The starting design is a 63-residue, three-helix minibinder: QPPKTRREAFFAYARRQYGPDISPALDFLYREFVADYGEAEEPSPSSEANFARFLRRVERGRR

Its target is an archaeal non-canonical purine NTP pyrophosphatase: MFHTGRTKIFLVTANKHKMEEMSRIMSEYGFHLEQKALDIPEPDLGTIENVAEHKARHAYEHLQVPVITEDTGVFFDAYNDFPGLFAKRVYLGIGFEGLLALIKAKENRSARFRTAVCYFDGKMAKVFSGELKGTLLDRLVSVAKDRLPYEKIFVPEGHEKALVDLPIEEKNRISHRSEATRKLAEWLLKNQG

Backbone model:
Amino acid sequence: MFHTGRTKIFLVTANKHKMEEMSRIMSEYGFHLEQKALDIPEPDLGTIENVAEHKARHAYEHLQVPVITEDTGVFFDAYNDFPGLFAKRVYLGIGFEGLLALIKAKENRSARFRTAVCYFDGKMAKVFSGELKGTLLDRLVSVAKDRLPYEKIFVPEGHEKALVDLPIEEKNRISHRSEATRKLAEWLLKNQG
Amino acid sequence: QPPKTRREAFFAYARRQYGPDISPALDFLYREFVADYGEAEEPSPSSEANFARFLRRVERGRR
Repeated sequence: MFHTGRTKIFLVTANKHKMEEMSRIMSEYGFHLEQKALDIPEPDLGTIENVAEHKARHAYEHLQVPVITEDTGVFFDAYNDFPGLFAKRVYLGIGFEGLLALIKAKENRSARFRTAVCYFDGKMAKVFSGELKGTLLDRLVSVAKDRLPYEKIFVPEGHEKALVDLPIEEKNRISHRSEATRKLAEWLLKNQG
Repeated sequence: QPPKTRREAFFAYARRQYGPDISPALDFLYREFVADYGEAEEPSPSSEANFARFLRRVERGRR
């Protein structure tokens, strides 16, 4: 079989869960991703969309092949969108114990994930976003599962189970990252010829 | 009563921003602020602007 999609695209991430999710979606459209870990500075650019684009342009300067970058945040309504883009640092810094204390203190447990993905091929940067709304749990579930930490305290809107407890296929159908990645894949397919 | 240390000033600012229940995250947030802005014992005239700039970077979903 000859190569469909032509040029390999690098997904610039060190995170295996992000690579697995995005690669699965991109392959449905005939695109193959290769993972590349780069240490890219993240200046204060105001939005996840701006950060993703900056990362893509920087990565392309280094790699000189088409790239996709990603930036994700977790936004708690009751805390003016904290922890935001610091979600991973906050988890590492205060643990689930700290996160649950924050959650238990508030009646409003609405939250959302947002992901921005950016494609850059040296000519055009294109940004797509996805969002998943839901409700925070005041207890930790499914601790032992090898999944992203915030999935263990979040119930997506329209569901009864935590994101961590959904089958991977179902999570990939509804997730913020999947939404953003699918938009990117559809755009690439429309514009590859 | 006005805060006498930059740490106390940062905590007061963060509590105004997020409400008093942010307390479990205050030590962490201040350590991250210090990593970016350096150590200082007392607040300066630019402290509140720097607190605001730092917290906007954390949030990045609203401006």

All structures and binding outcomes here are computer predictions, not measurements. Binder helix 2 lays F28 against target R89, V90, G93 and I94, and pairs E32 with target R89. Helix 1 and the following loop meet target Y79 and F82, while helix 3 and the tail reach target N80, D81, L85 and F86. Each trial edits the best binder so far, called the parent.

## Trial 1: D21->I, R62->K

Both loop residues form salt bridges, D21 with target K106 and R62 with target D81. In the parent, these replacements seem highly unfavorable to predicted binding. No reliable pose emerges. Losing the aspartate's charge may matter, though lysine could also be a poor substitute for arginine.

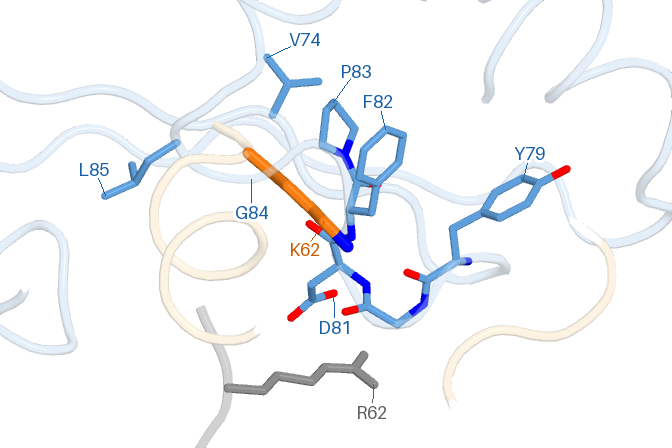
R62->K overlaid on the parent's pose near target D81, with the old side chain gray, the new one orange and target residues blue. Here and below, any dashes link polar atoms that lie close in one sampled model; the discussion ignores those that don't recur across predictions.

## Trial 2: R6->Q, Q17->K

In helix 1, R6 has no lasting contact and Q17 grazes target N80. The pair is predicted to make a tighter binder, which becomes the parent. Neither position gains contacts, but binder E59 now rests against target N80 and D81, and binder R62 loses its packing on the latter. These shifts do not clearly explain the gain.

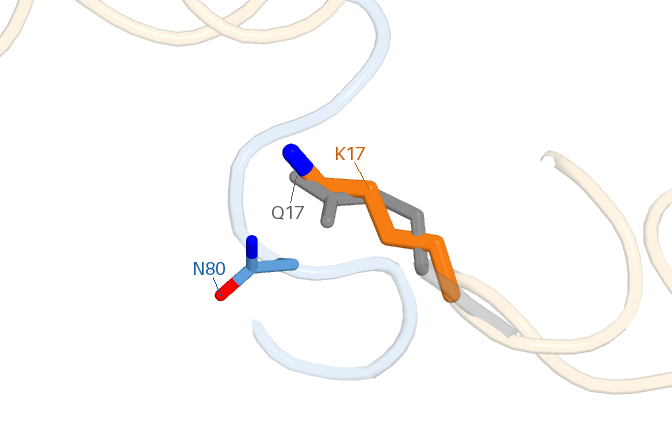
Q17->K beside target N80.

## Trial 3: E32->V, V58->A

E32 touches target F86 and pairs with target R89; V58, in helix 3, contacts target F82 and F86 and bonds to the target L85 backbone. Model output: impaired binding. Both new residues only brush the target, suggesting that the lost salt bridge, packing or backbone bond matters.

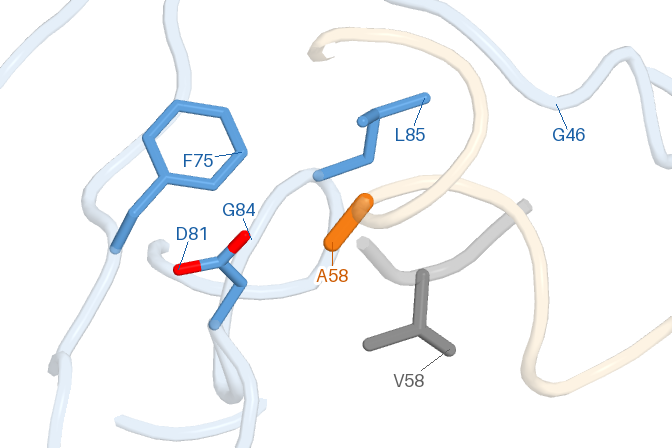
V58->A near target G84 and L85, with the parent overlaid on the new pose.

## Trial 4: P20->I, E59->I

Loop residue P20 has no stable contact, while E59 in helix 3 touches target D81 and hydrogen-bonds to target N80. With both isoleucines, the design is expected to bind far better and becomes the parent.

The pose shifts. I20 takes over target Y79 and F82 from binder Y18, while I59 meets target D81 and F82 and makes a backbone hydrogen bond with target L85. Covering these aromatic rings with nonpolar side chains probably helps, though neither replacement is tested alone.

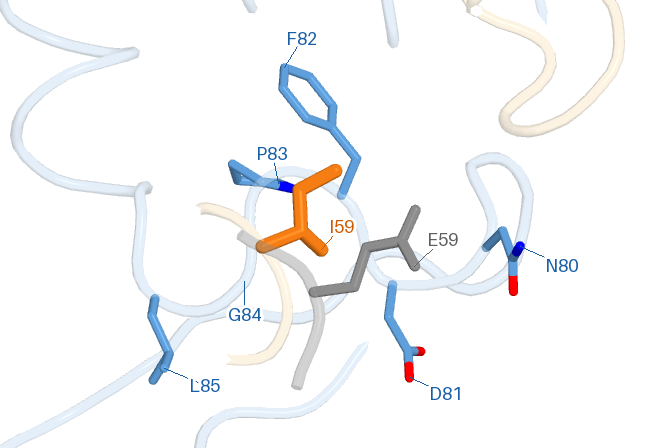
E59->I among target D81, F82 and L85.

## Trial 5: F28->Y, I59->E

F28 lies against target F86, R89, V90, G93 and I94, and I59 against target D81 and F82. The model says the replacements greatly weaken the interface, leaving no dependable pose. The added hydroxyl may crowd the target helix, and restoring glutamate may sacrifice nonpolar packing.

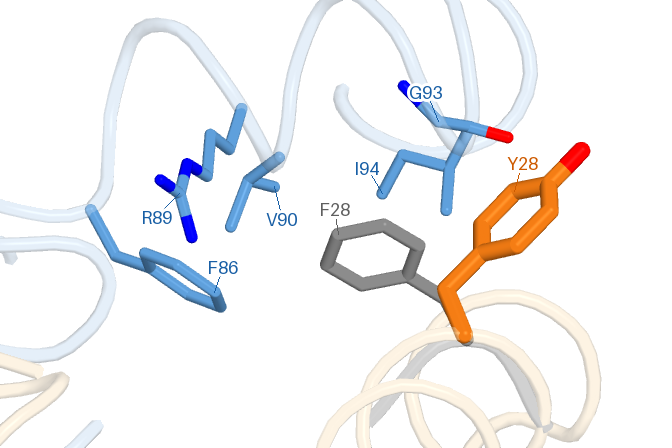
F28->Y overlaid on the parent's pose near target V90, G93 and I94.

## Trial 6: I20->N, I22->M, E32->R, I59->M

I20 and I59 share target F82, loop residue I22 touches target A101 and L102, and E32 pairs with target R89. Predicted target engagement is sharply reduced, with no trustworthy pose. Placing arginine opposite arginine is one plausible cause among four changes.

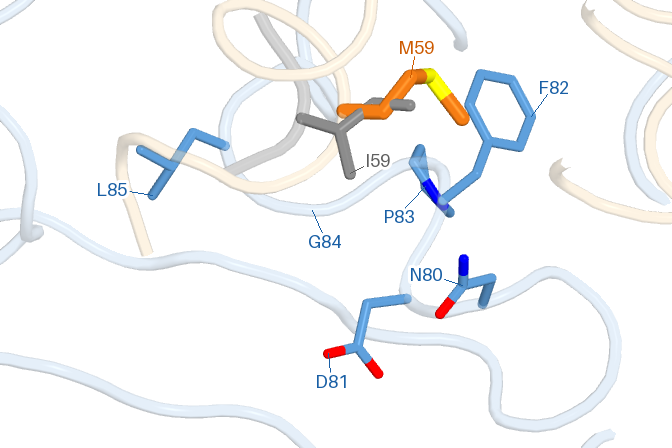
I59->M overlaid on the parent's pose near target D81 and F82.

## Trial 7: Y18->N, A25->Y, F28->H, R57->T

Across the three helices, Y18 touches target N80, A25 meets target L102, F28 covers the patch around target V90, and R57 pairs with target D44. This set appears strongly unfavorable to modelled binding. Placement becomes uncertain; tyrosine may be too bulky at position 25, or histidine too polar at 28.

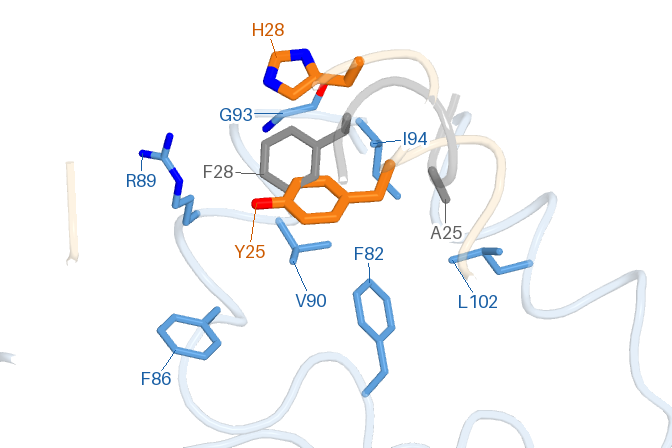
F28->H and A25->Y near target V90, I94 and L102.

## Trial 8: I20->T, P24->K, R31->I, E32->V

I20 covers target Y79 and F82. In helix 2, P24 skims target I94, R31 has no persistent partner, and E32 pairs with target R89. The replacements are predicted to make a much looser binder, without a settled pose. Reduced aromatic cover and removal of the acidic charge could both contribute.

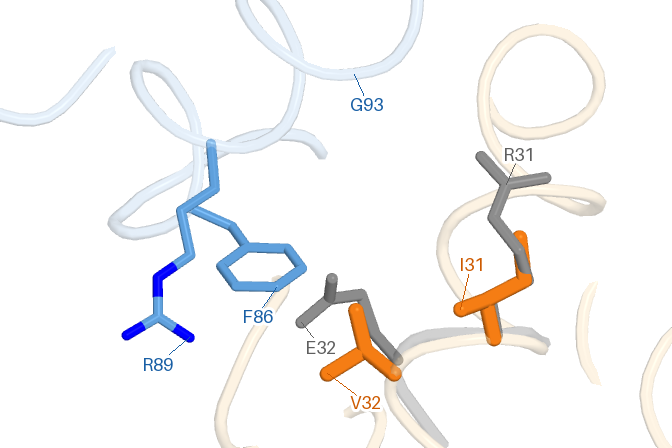
E32->V and R31->I overlaid on the parent's pose near target F86 and R89.

## Trial 9: Y18->L, R60->Y

Y18 touches target N80, while R60 in the tail hydrogen-bonds to that residue and pairs with target D81. The prediction is a poorer binder than the parent. L18 reaches target F82, and Y60 contacts target G46, T47 and F75 and hydrogen-bonds to target D81. The new contacts apparently fail to offset salt bridges lost from binder positions 57 and 60.

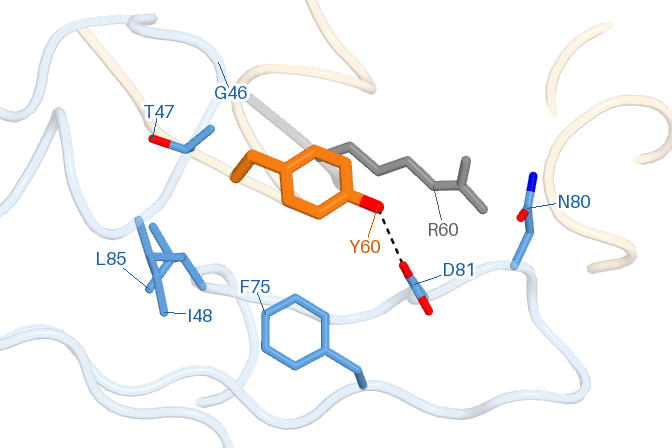
R60->Y among target G46, T47, F75 and D81.

## Trial 10: I59->Y, G61->L

I59 sits against target D81 and F82, and tail residue G61 shares a backbone hydrogen bond with target G46. Model output: severely impaired binding. No credible pose results. The ring may not fit, or the tail may need glycine's flexibility.

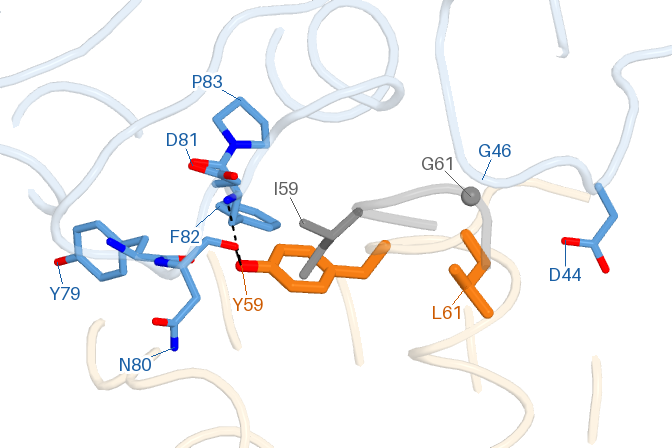
I59->Y and G61->L near target G46, D81 and F82.

## Trial 11: K17->Y, I22->V, F28->L, I59->L

K17 makes a backbone hydrogen bond to target N80, I22 touches target A101 and L102, F28 lies around target V90, and I59 meets target F82. According to the model, the interface weakens greatly and the pose is unresolved. Three replacements stay nonpolar, hinting that shape matters too, although K17->Y could be responsible.

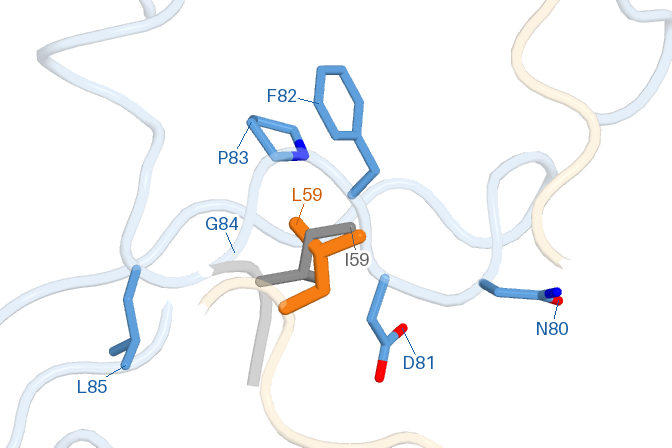
I59->L beside target D81, F82 and P83.

## Trial 12: A14->V, K17->Q, I20->P, I59->L

A14 in helix 1 has no regular contact, K17 bonds to target N80, and both isoleucines touch target F82. Computed engagement falls far below the parent's.

The pose shifts, with V14, Q17 and P20 making no sustained contact. L59 still touches target D81 and F82 but lacks the backbone bond to target L85, and binder I22 leaves target A101 and L102. Loosening both the loop and helix 3 likely explains the drop.

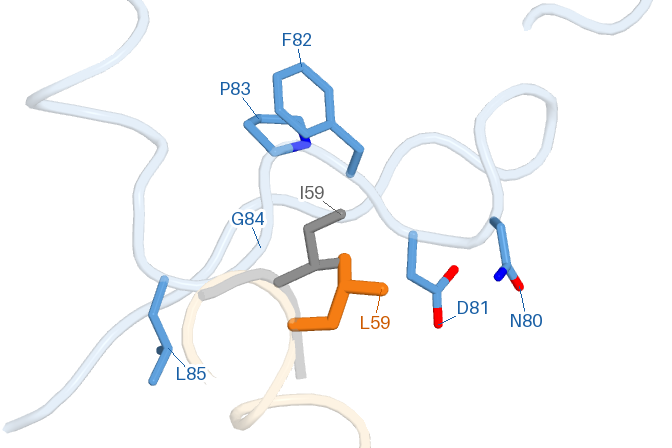
I59->L near target F82 and L85.

## Trial 13: E32->N, R57->K

E32 forms a salt bridge with target R89, as R57 does with target D44. The replacements seem unfavorable to predicted binding. N32 hydrogen-bonds to target R89 and K57 still touches target D44, but both salt bridges disappear, and binder R60 loses some contacts. Charge pairing may be worth more here than simple contact.

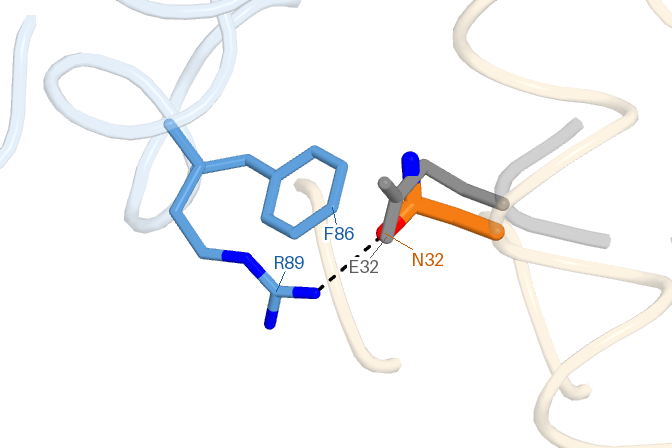
E32->N beside target F86 and R89.

## Trial 14: S23->E, A25->V, V34->A, F54->W

A25 touches target L102; S23 and V34 in helix 2 and F54 in helix 3 have no consistent contacts. The set is predicted to make a tighter binder, which becomes the parent. V25 reaches target I94 as well as L102, and W54 meets target F86, while E23 and A34 remain unengaged. Fuller nonpolar packing is a plausible reason, though no replacement is isolated.

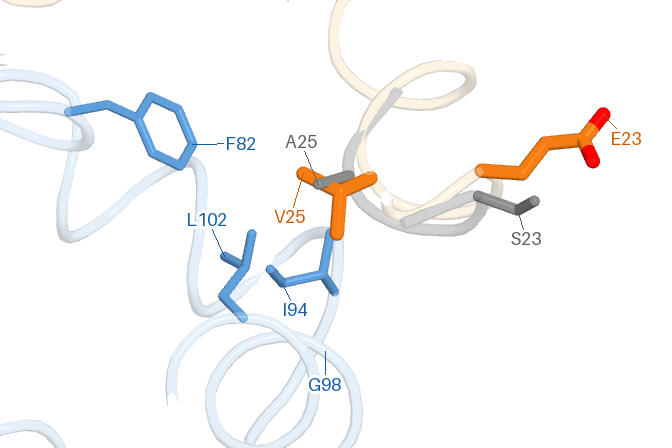
A25->V and S23->E with target I94, G98 and L102.

## Trial 15: I20->P, S47->D, A49->P, I59->M

I20 covers target Y79 and F82, and I59 contacts target D81, F82 and P83. S47 and A49 in helix 3 lack stable target partners. The variant is expected to be a far poorer binder than the parent and cannot be reliably placed. Losing both isoleucines may undo their packing, and proline may distort helix 3.

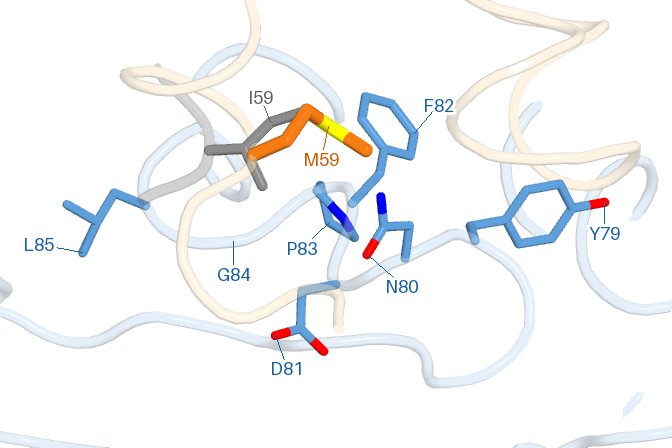
I59->M overlaid on the parent's pose near target D81, F82 and P83.

## Final design

The best design comes from trial 14 and is predicted to bind far better than the start. It carries R6->Q, Q17->K, P20->I, S23->E, A25->V, V34->A, F54->W and E59->I.

Final sequence: QPPKTQREAFFAYARRKYGIDIEPVLDFLYREFAADYGEAEEPSPSSEANFARWLRRVIRGRR

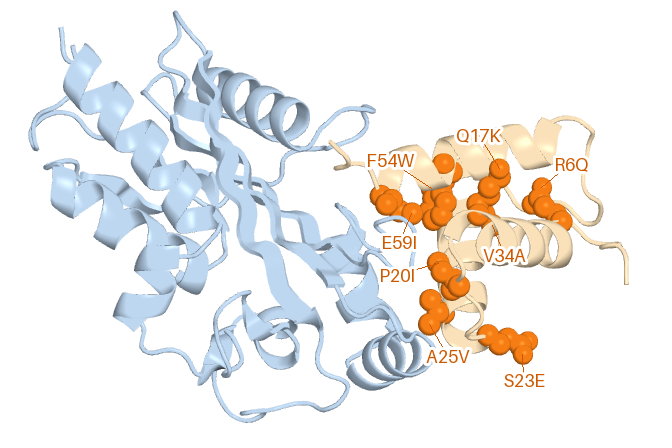
The final complex, with the target pale blue, the binder pale orange and side chains that differ from the start as orange spheres.

The predictions favor close nonpolar cover of the target's aromatic and aliphatic surface. Isoleucines at binder positions 20 and 59 share target F82, I22 and V25 meet target L102, F28 lies across target V90, G93 and I94, and W54 rests on target F86. Around this core, they favor glutamate at binder position 32 opposite target R89, arginines in the tail near target D81, and backbone hydrogen bonds from binder V58 and I59 to target F86 and L85, respectively.

They disfavor removing these charges or exchanging binder I20, F28 or I59, even when position 28 or 59 receives another nonpolar side chain. Because every trial combines replacements, these preferences are firmer as a pattern than at any single position.